A leucine in a loop of the target, a HipA N-terminal domain-containing protein from Gammaproteobacteria, lay at the centre of a cluster of side chains from the starting nanobody. All structures and outcomes here are computed predictions, untested by experiment.

Target: MVKQLRVLMNGESVGLFTKEPSGAHSFQYGEDWLNSNKSRPISLSIPLRREPYRGDIVINFFDNLLPDNPQVRDRIVARYGAKTKQPFDLLEKIGRDSVGAITLIPEGEPIPEFKGIIATELSLIK

Starting nanobody: EVQLVESGGGLVQPGGSLRLSCAASGRITNLNALGWYRQAPGKGRELVAGINVRRNSIGYADSVKGRFTISRDNAKNTLYLQMNSLRPEDTAVYYCAFELRRKGGDLYYPTIYWGQGTLVTVSS

Here is the predicted structure of the unmutated complex.
């Protein structure tokens, strides 16, 4: 079964992070984002393009959102019931509650309506 | 807090060479990646060349492989782009970018700083 997380950057949907039945991971920027005047990459390592990214480039980006310490990752697995320590499985559980620029929302769940309160306050805090 | 200043752009004939520099000032901590992007009129900003610091790897757009070389001076926080065998389609504003890894709660996120750009024009 295919599982997907919608990737938001500063509250705007920029693409989809997909886990395929084979266990393969991919990321694809959304067409609306690519056509936006605000478009910019989620990372310098993942330039803007229409074709999906696959393999280590995807896993490395999403892994970089997680703590480096393996024992911290073990606590996330235990506390939130993640299936594995792989980035998709961890971020599926904790990606909605990030306080940074990147948020991950499971496909099929509503994207929070940002009235600019949280995102605006975070972007204004130095 | 981080400021990037590009230099080295200008007018050059096809087949010519230019070397771009990007000087970073401010506190550079947790550097994740750095690179050069370009934007031609009417087009989106595209990757030209990048260095992934965490993975110690270098990547180039297919359109510039073999002609452009990215490099950095770690001690000076300076990024370079050597552009050889320039073509009219290389005409663009070139931007340098530094990506730092910032902590937010229990997670981390990329923060990308961009320069103001330097114009490269390749014309006979």
């Amino acid at each position: 079964m295919v599982k997907q997380l919608r990737v938001l950057m500063n509250g705007e949907s920029v693409g989809l992070f997909t886990k395929e039945p084979s266990g393969a991971h991919s990321f694809q920027y959304g067409e609306d984002w690519l056509n936006s005047n605000k478009s910019r990459p989620i990372s310098l390592s993942i330039p803007l393009r229409r074709e999906p990214y696959r393999g280590d480039i995807v896993i490395n980006f999403f892994d970089n959102l997680l703590p480096d310490n393996p024992q911290v990752r073990d606590r996330i697995v235990a506390r939130y019931g993640a299936k594995t320590k792989q980035p998709f499985d961890l971020l599926e559980k904790i990606g909605r509650d990030s306080v940074g620029a990147i948020t991950l929302i499971p496909e099929g769940e509503p994207i929070p309506e940002f009235k600019g309160i949280i995102a605006t306050e975070l972007s204004l805090i130095k | 807090e981080v400021q990037l200043v590009e230099s080295g752009g200008g007018l050059v004939q096809p087949g010519g060479s230019l070397r771009l520099s990007c000087a970073a000032s401010g506190r550079i901590t947790n550097l994740n990646a750095l690179g050069w992007y370009r934007q031609a009129p009417g087009k989106g900003r595209e990757l030209v060349a990048g260095i992934n610091v965490r993975r110690n790897s270098i990547g180039y757009a297919d359109s510039v492989k073999g002609r452009f070389t990215i490099s950095r001076d770690n001690a000076k926080n300076t990024l370079y782009l050597q552009m050889n065998s320039l073509r009219p389609e290389d005409t663009a504003v070139y931007y340098c970018a530094f990506e730092l890894r910032r902590k937010g709660g229990d997670l981390y996120y990329p923060t990308i700083y961009w320069g103001q750009g330097t114009l490269v024009t390749v014309s006979s």

Numbering runs sequentially along each chain. That leucine, Leu44, met the binder's Ala33, Tyr37, Ala97, Glu99 and Ile112. Nearby, the binder's Arg54 and Arg101 engaged the target's Asn64 and Asp68. Each variant was made from the baseline, the best design up to that point.

## Variant 1: L107M

L107M was predicted to enhance binding and became the baseline. In CDR3, Leu107 had only grazed the target, whereas methionine packed against its Leu65, Leu91, Ile94 and Gly95. The longer, flexible side chain probably reached this hydrophobic patch more easily. The pose also shifted, bringing the binder's Tyr109 against the target's Ser98.

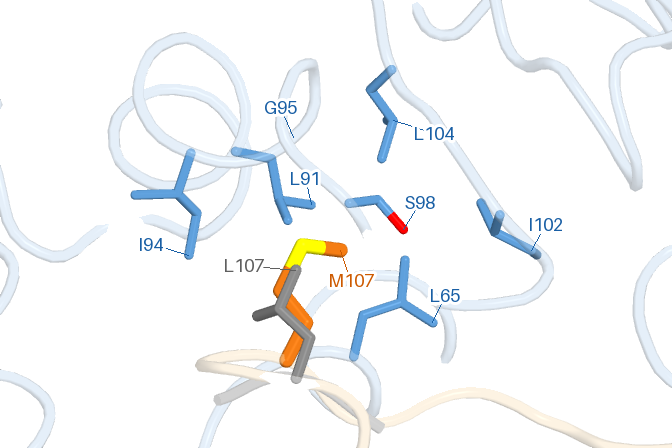
L107M, with the old side chain gray, the new one orange and target residues, including Leu65, Leu91 and Ile94, blue. Throughout, dashed lines are the polar contacts of just the one model drawn; the text counts only contacts that most of the models share.

## Variant 2: Y108K

With Y108K, the binder was expected to hold the target far more loosely. Tyr108 in CDR3 had made a backbone-to-backbone hydrogen bond with the target's Leu65 and packed against Leu65, Leu66 and Pro67. Lysine yielded no reliable pose, plausibly because a charged chain replaces a ring poorly on a nonpolar surface.

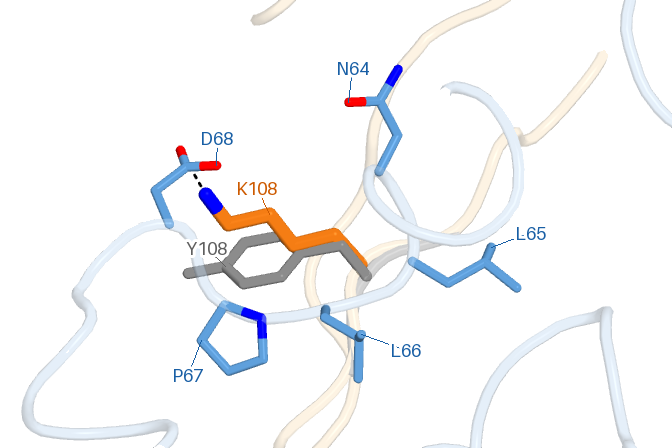
Y108K beside target Leu65, Leu66 and Pro67.

## Variant 3: N52D

Computed against the baseline, N52D was strongly negative for binding. Asn52 in CDR2 had hydrogen-bonded to the target's Ser45, but aspartate lay against the target's Ala119 in a different pose. Losing the amide may have unsettled this arrangement, though the rearrangement obscured the cause.

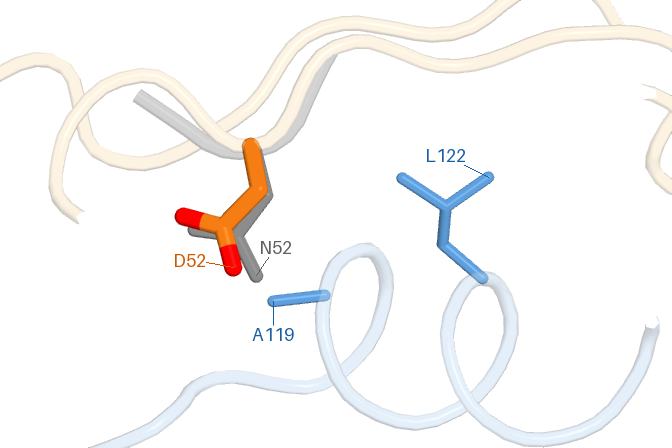
N52D near target Ala119 and Leu122, with the old binder laid onto the new pose.

## Variant 4: N32E/G104I

The prediction for N32E/G104I was sharply reduced binding. Asn32 in CDR1 had brushed the target's Asn64, and Gly104 in CDR3 its Val99. The variant had no dependable pose, which such faint contacts did not explain.

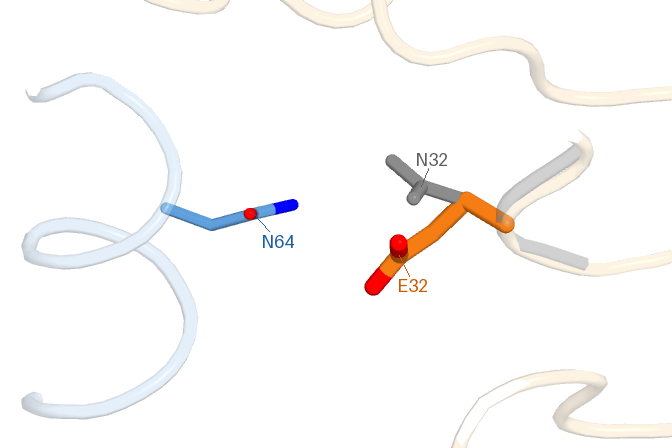
N32E near target Asn64, with the variant laid onto the earlier pose.

## Variant 5: G104I

G104I alone was also modelled as binding far more loosely, again without a credible pose. It therefore sufficed for a large loss without N32E. Glycine permits backbone shapes that branched isoleucine resists, and this version of the loop may have needed that freedom.

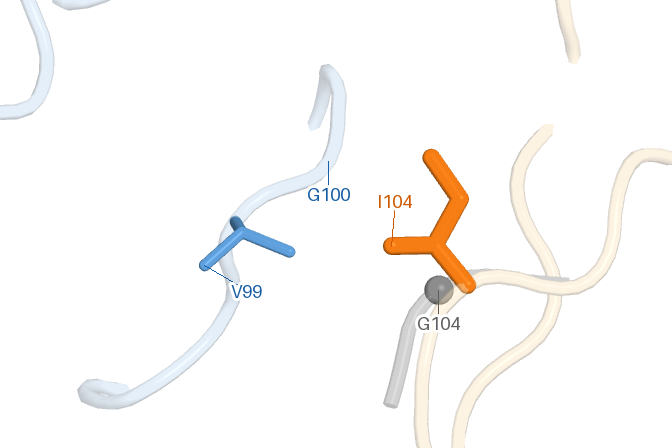
G104I near target Val99 and Gly100.

## Variant 6: R101N/Y109N

R101N/Y109N came out strongly negative for computed binding, with no trustworthy pose. Arg101 in CDR3 had hydrogen-bonded to the target's Asn64 and Leu66 and formed a salt bridge with Asp68. Tyr109 had hydrogen-bonded to the target's Ser98 and packed on Ser98, Gly100 and Ile102. Asparagine lacks both arginine's charge and tyrosine's broad face, so either mutation could have mattered.

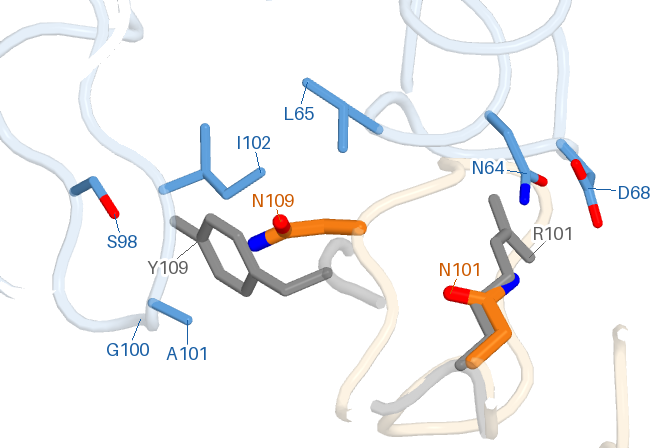
R101N/Y109N near target Asn64, Asp68, Ser98 and Gly100, laid onto the earlier pose.

## Variant 7: R54Q/Y109Q

R54Q/Y109Q was predicted to reduce binding greatly, and no placement was convincing. Arg54 in CDR2 had hydrogen-bonded to and packed against the target's Asn64. Glutamine can donate hydrogen bonds but is shorter and neutral. With the ring of Tyr109 also gone, the effects could not be separated.

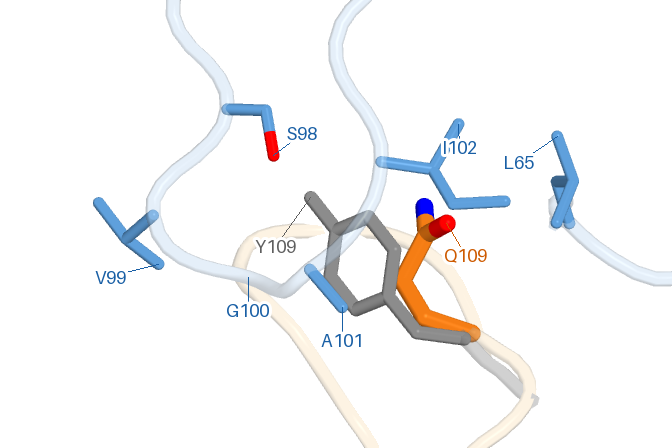
Y109Q near target Ser98, Gly100 and Ile102, laid onto the earlier pose.

## Variant 8: D106G/P110L

D106G/P110L was expected to bind more tightly and became the baseline. In CDR3, position 106 touched the target only lightly before and after, and Leu110 packed on the target's Phe61 as proline had. Elsewhere, the binder's Arg55 gained a hydrogen bond and packing with the target's Asn60, and Met107 reached its Leu122. The binder's Tyr37 and Arg54 lost packing on Pro41 and Asn64 respectively, while its Arg45 moved away from the target's like-charged Arg40. A more pliable loop may have allowed this resettling, but neither mutation was tested alone.

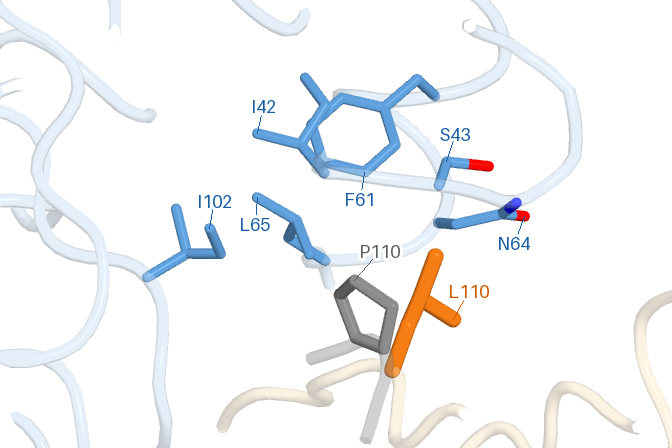
P110L near target Phe61, Asn64 and Leu65.

## Variant 9: L34V/N52D

Computed against the new baseline, L34V/N52D was positive for binding and was carried forward. Val34 in CDR1 skimmed the target's Leu44, as leucine had. Asn52 by now barely reached the target's Ser45, and aspartate made no lasting contact, while the binder's Arg55 gained a hydrogen bond to the target's Asn64. N52D may have been tolerable this time because the Ser45 hydrogen bond had already gone. Neither mutation could be credited individually.

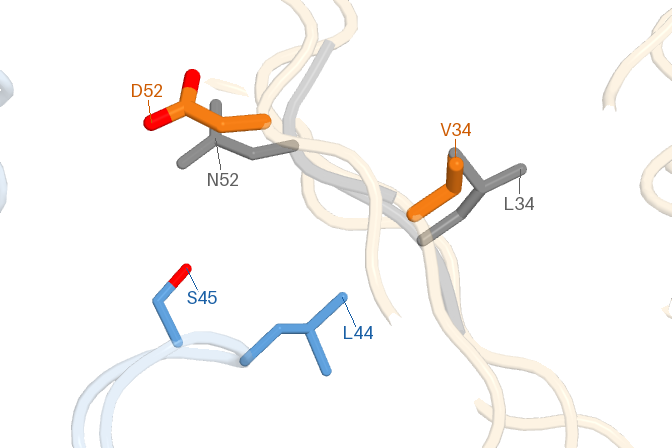
L34V/N52D near target Leu44 and Ser45.

## Variant 10: E99L

The predicted effect of E99L was much weaker binding, with no reliable pose. Glu99 in CDR3 had packed on the target's Ser43 and Leu44 and hydrogen-bonded to the Leu44 backbone. Leucine can pack, but its side chain cannot hydrogen-bond, which suggested that the polar link mattered.

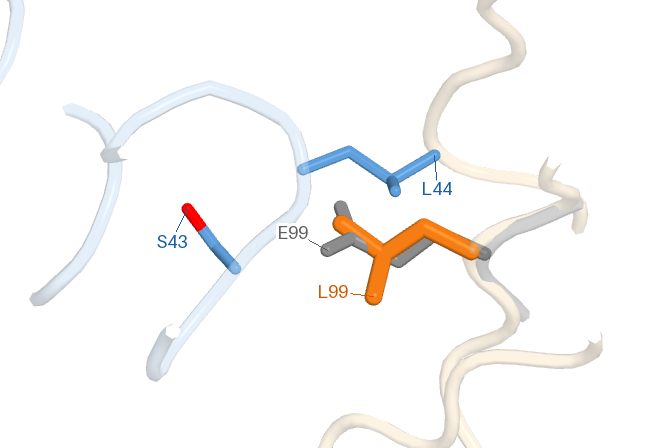
E99L beside target Ser43 and Leu44, laid onto the earlier pose.

## Variant 11: G105I

G105I was modelled as binding about like the baseline and was not kept. Where glycine in CDR3 had scarcely touched, isoleucine packed on the target's Ala119. The binder's Met107 gained contact with the target's Leu91, but Tyr109 lost its Gly100 contact, so the changes perhaps cancelled.

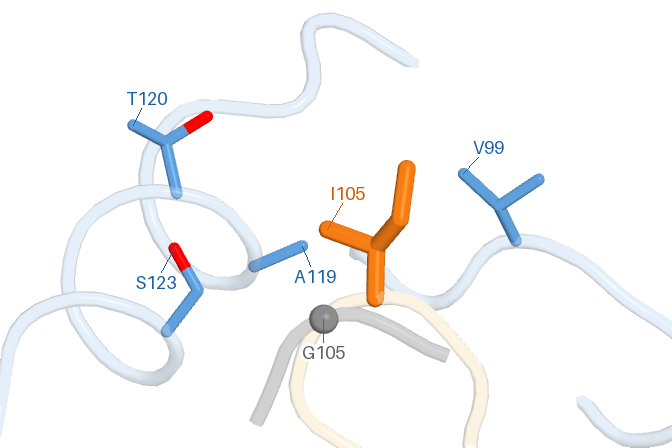
G105I near target Val99, Ala119 and Ser123.

## Variant 12: G104I/M107L

G104I/M107L was negative for computed binding. Ile104 packed on the target's Val99, so this altered loop could accommodate it. Leu107 touched the target's Ala119 and Leu122 but lost methionine's contacts with Ile94 and Ser98. Both mutations went against earlier preferences, and either could have caused the decline.

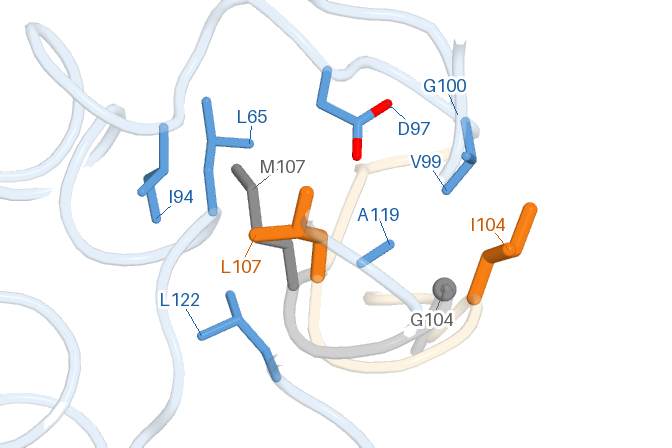
G104I/M107L near target Ile94, Val99, Ala119 and Leu122.

## Variant 13: I112Y

I112Y left predicted binding essentially unchanged, and the baseline stood. Ile112 in CDR3 had packed on the target's Ser43. Tyrosine kept that contact, reached Leu44 and hydrogen-bonded to the Pro41 backbone, yet these additions brought no clear benefit.

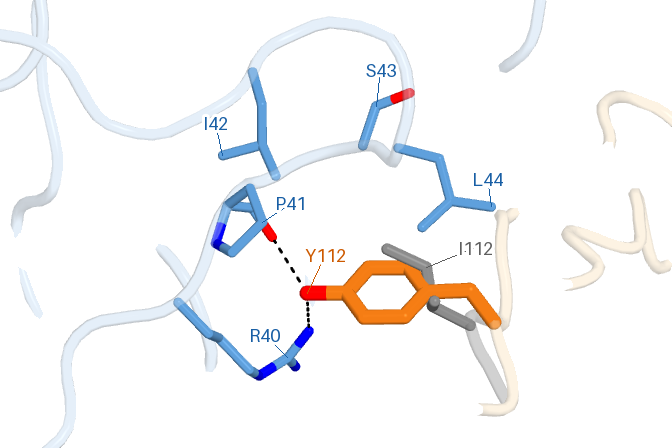
I112Y beside target Pro41, Ser43 and Leu44.

## Variant 14: Y108V/Y109N

Y108V/Y109N was expected to bind more loosely. Val108 kept the backbone hydrogen bond and packing with the target's Leu65 but lost Leu66 and Pro67, probably because it is smaller. Asn109 still touched the target's Gly100. The binder's Arg54 and Arg55 lost their salt bridges to the target's Asp68 and Asp63, and its Arg45 again approached the target's Arg40. Neither mutation's share was isolated.

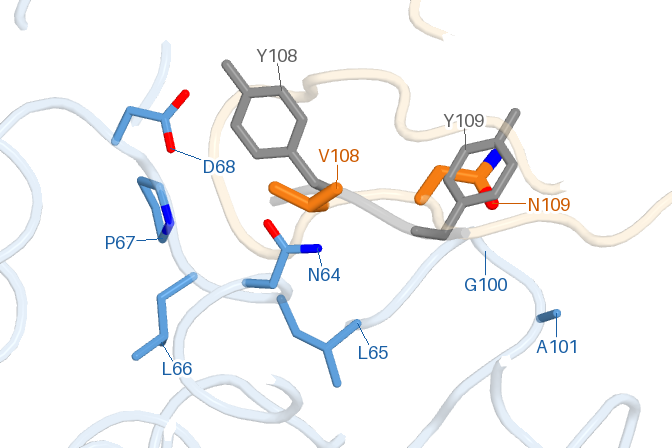
Y108V/Y109N near target Leu65, Leu66, Pro67 and Gly100.

## Variant 15: G105L/I112W

G105L/I112W was strongly negative for computed binding and lacked a dependable pose. Gly105 had lain loosely near the target's Ala119, and Ile112 against its Ser43. Each position had accepted a larger residue singly, so these particular shapes, or their combination, may have crowded the interface.

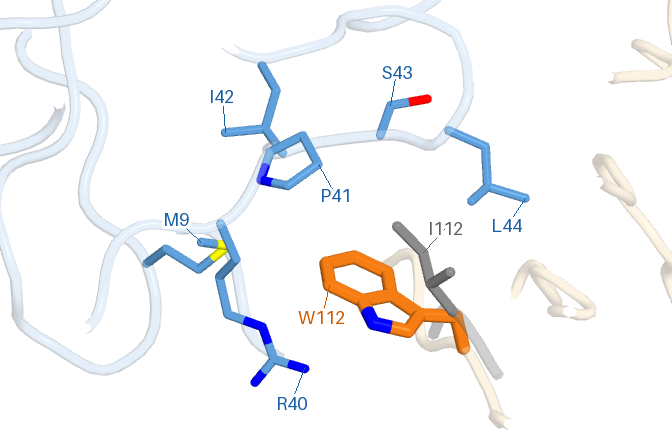
I112W near target Pro41, Ser43 and Leu44.

## Variant 16: A33P/V34I

A33P/V34I was predicted to reduce binding severely, with no credible pose. Both CDR1 residues had only grazed the target's Leu44, so lost contacts explained little. Proline may have distorted the backbone, though isoleucine could also have contributed.

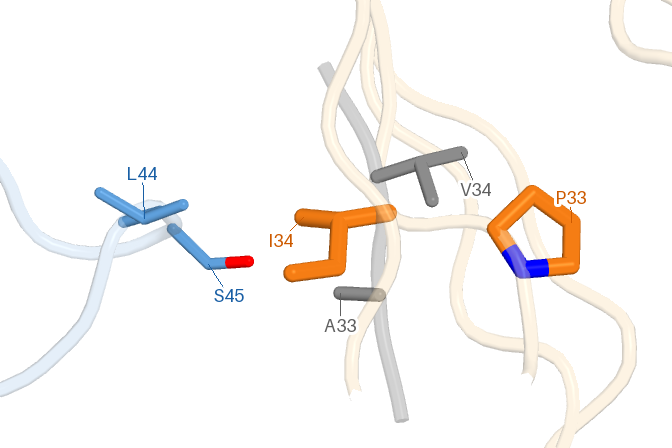
A33P/V34I near target Leu44 and Ser45, with no conclusion drawn from the placement.

## What the target wants

The best design was variant 9, carrying L34V/N52D/D106G/L107M/P110L. It was predicted to bind far better than the start, with a confidently modelled interface.

Final nanobody: EVQLVESGGGLVQPGGSLRLSCAASGRITNLNAVGWYRQAPGKGRELVAGIDVRRNSIGYADSVKGRFTISRDNAKNTLYLQMNSLRPEDTAVYYCAFELRRKGGGMYYLTIYWGQGTLVTVSS

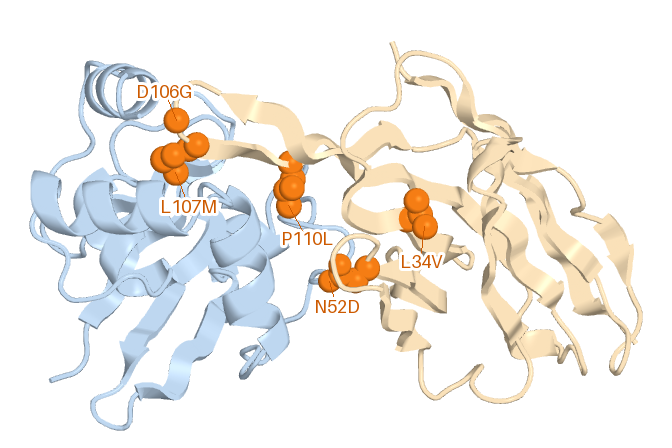
The final complex, with the target pale blue, the binder pale orange and side chains that differ from the start as orange spheres.

Around the target's Leu44, the predictions favor packing from binder Tyr37 and Ala97, with a hydrogen-bonding side chain such as glutamate at 99. The target's polar stretch of Asn60, Asp63, Asn64 and Asp68 suits long, positive hydrogen-bond donors, supplied by binder Arg54, Arg55 and Arg101, although none was mutated alone.

The nonpolar surfaces favor methionine at binder position 107 against target Ile94 and Leu122, and tyrosine at 108 across Leu65, Leu66 and Pro67. Binder Tyr109 and Leu110 complete the interface at target Gly100 and Phe61.

The predictions argue against lysine at binder position 108, leucine at 99 and isoleucine at 104, and against aspartate at 52 while asparagine there still bonds to the target. Extra bulk at 105 or 112 offered no advantage.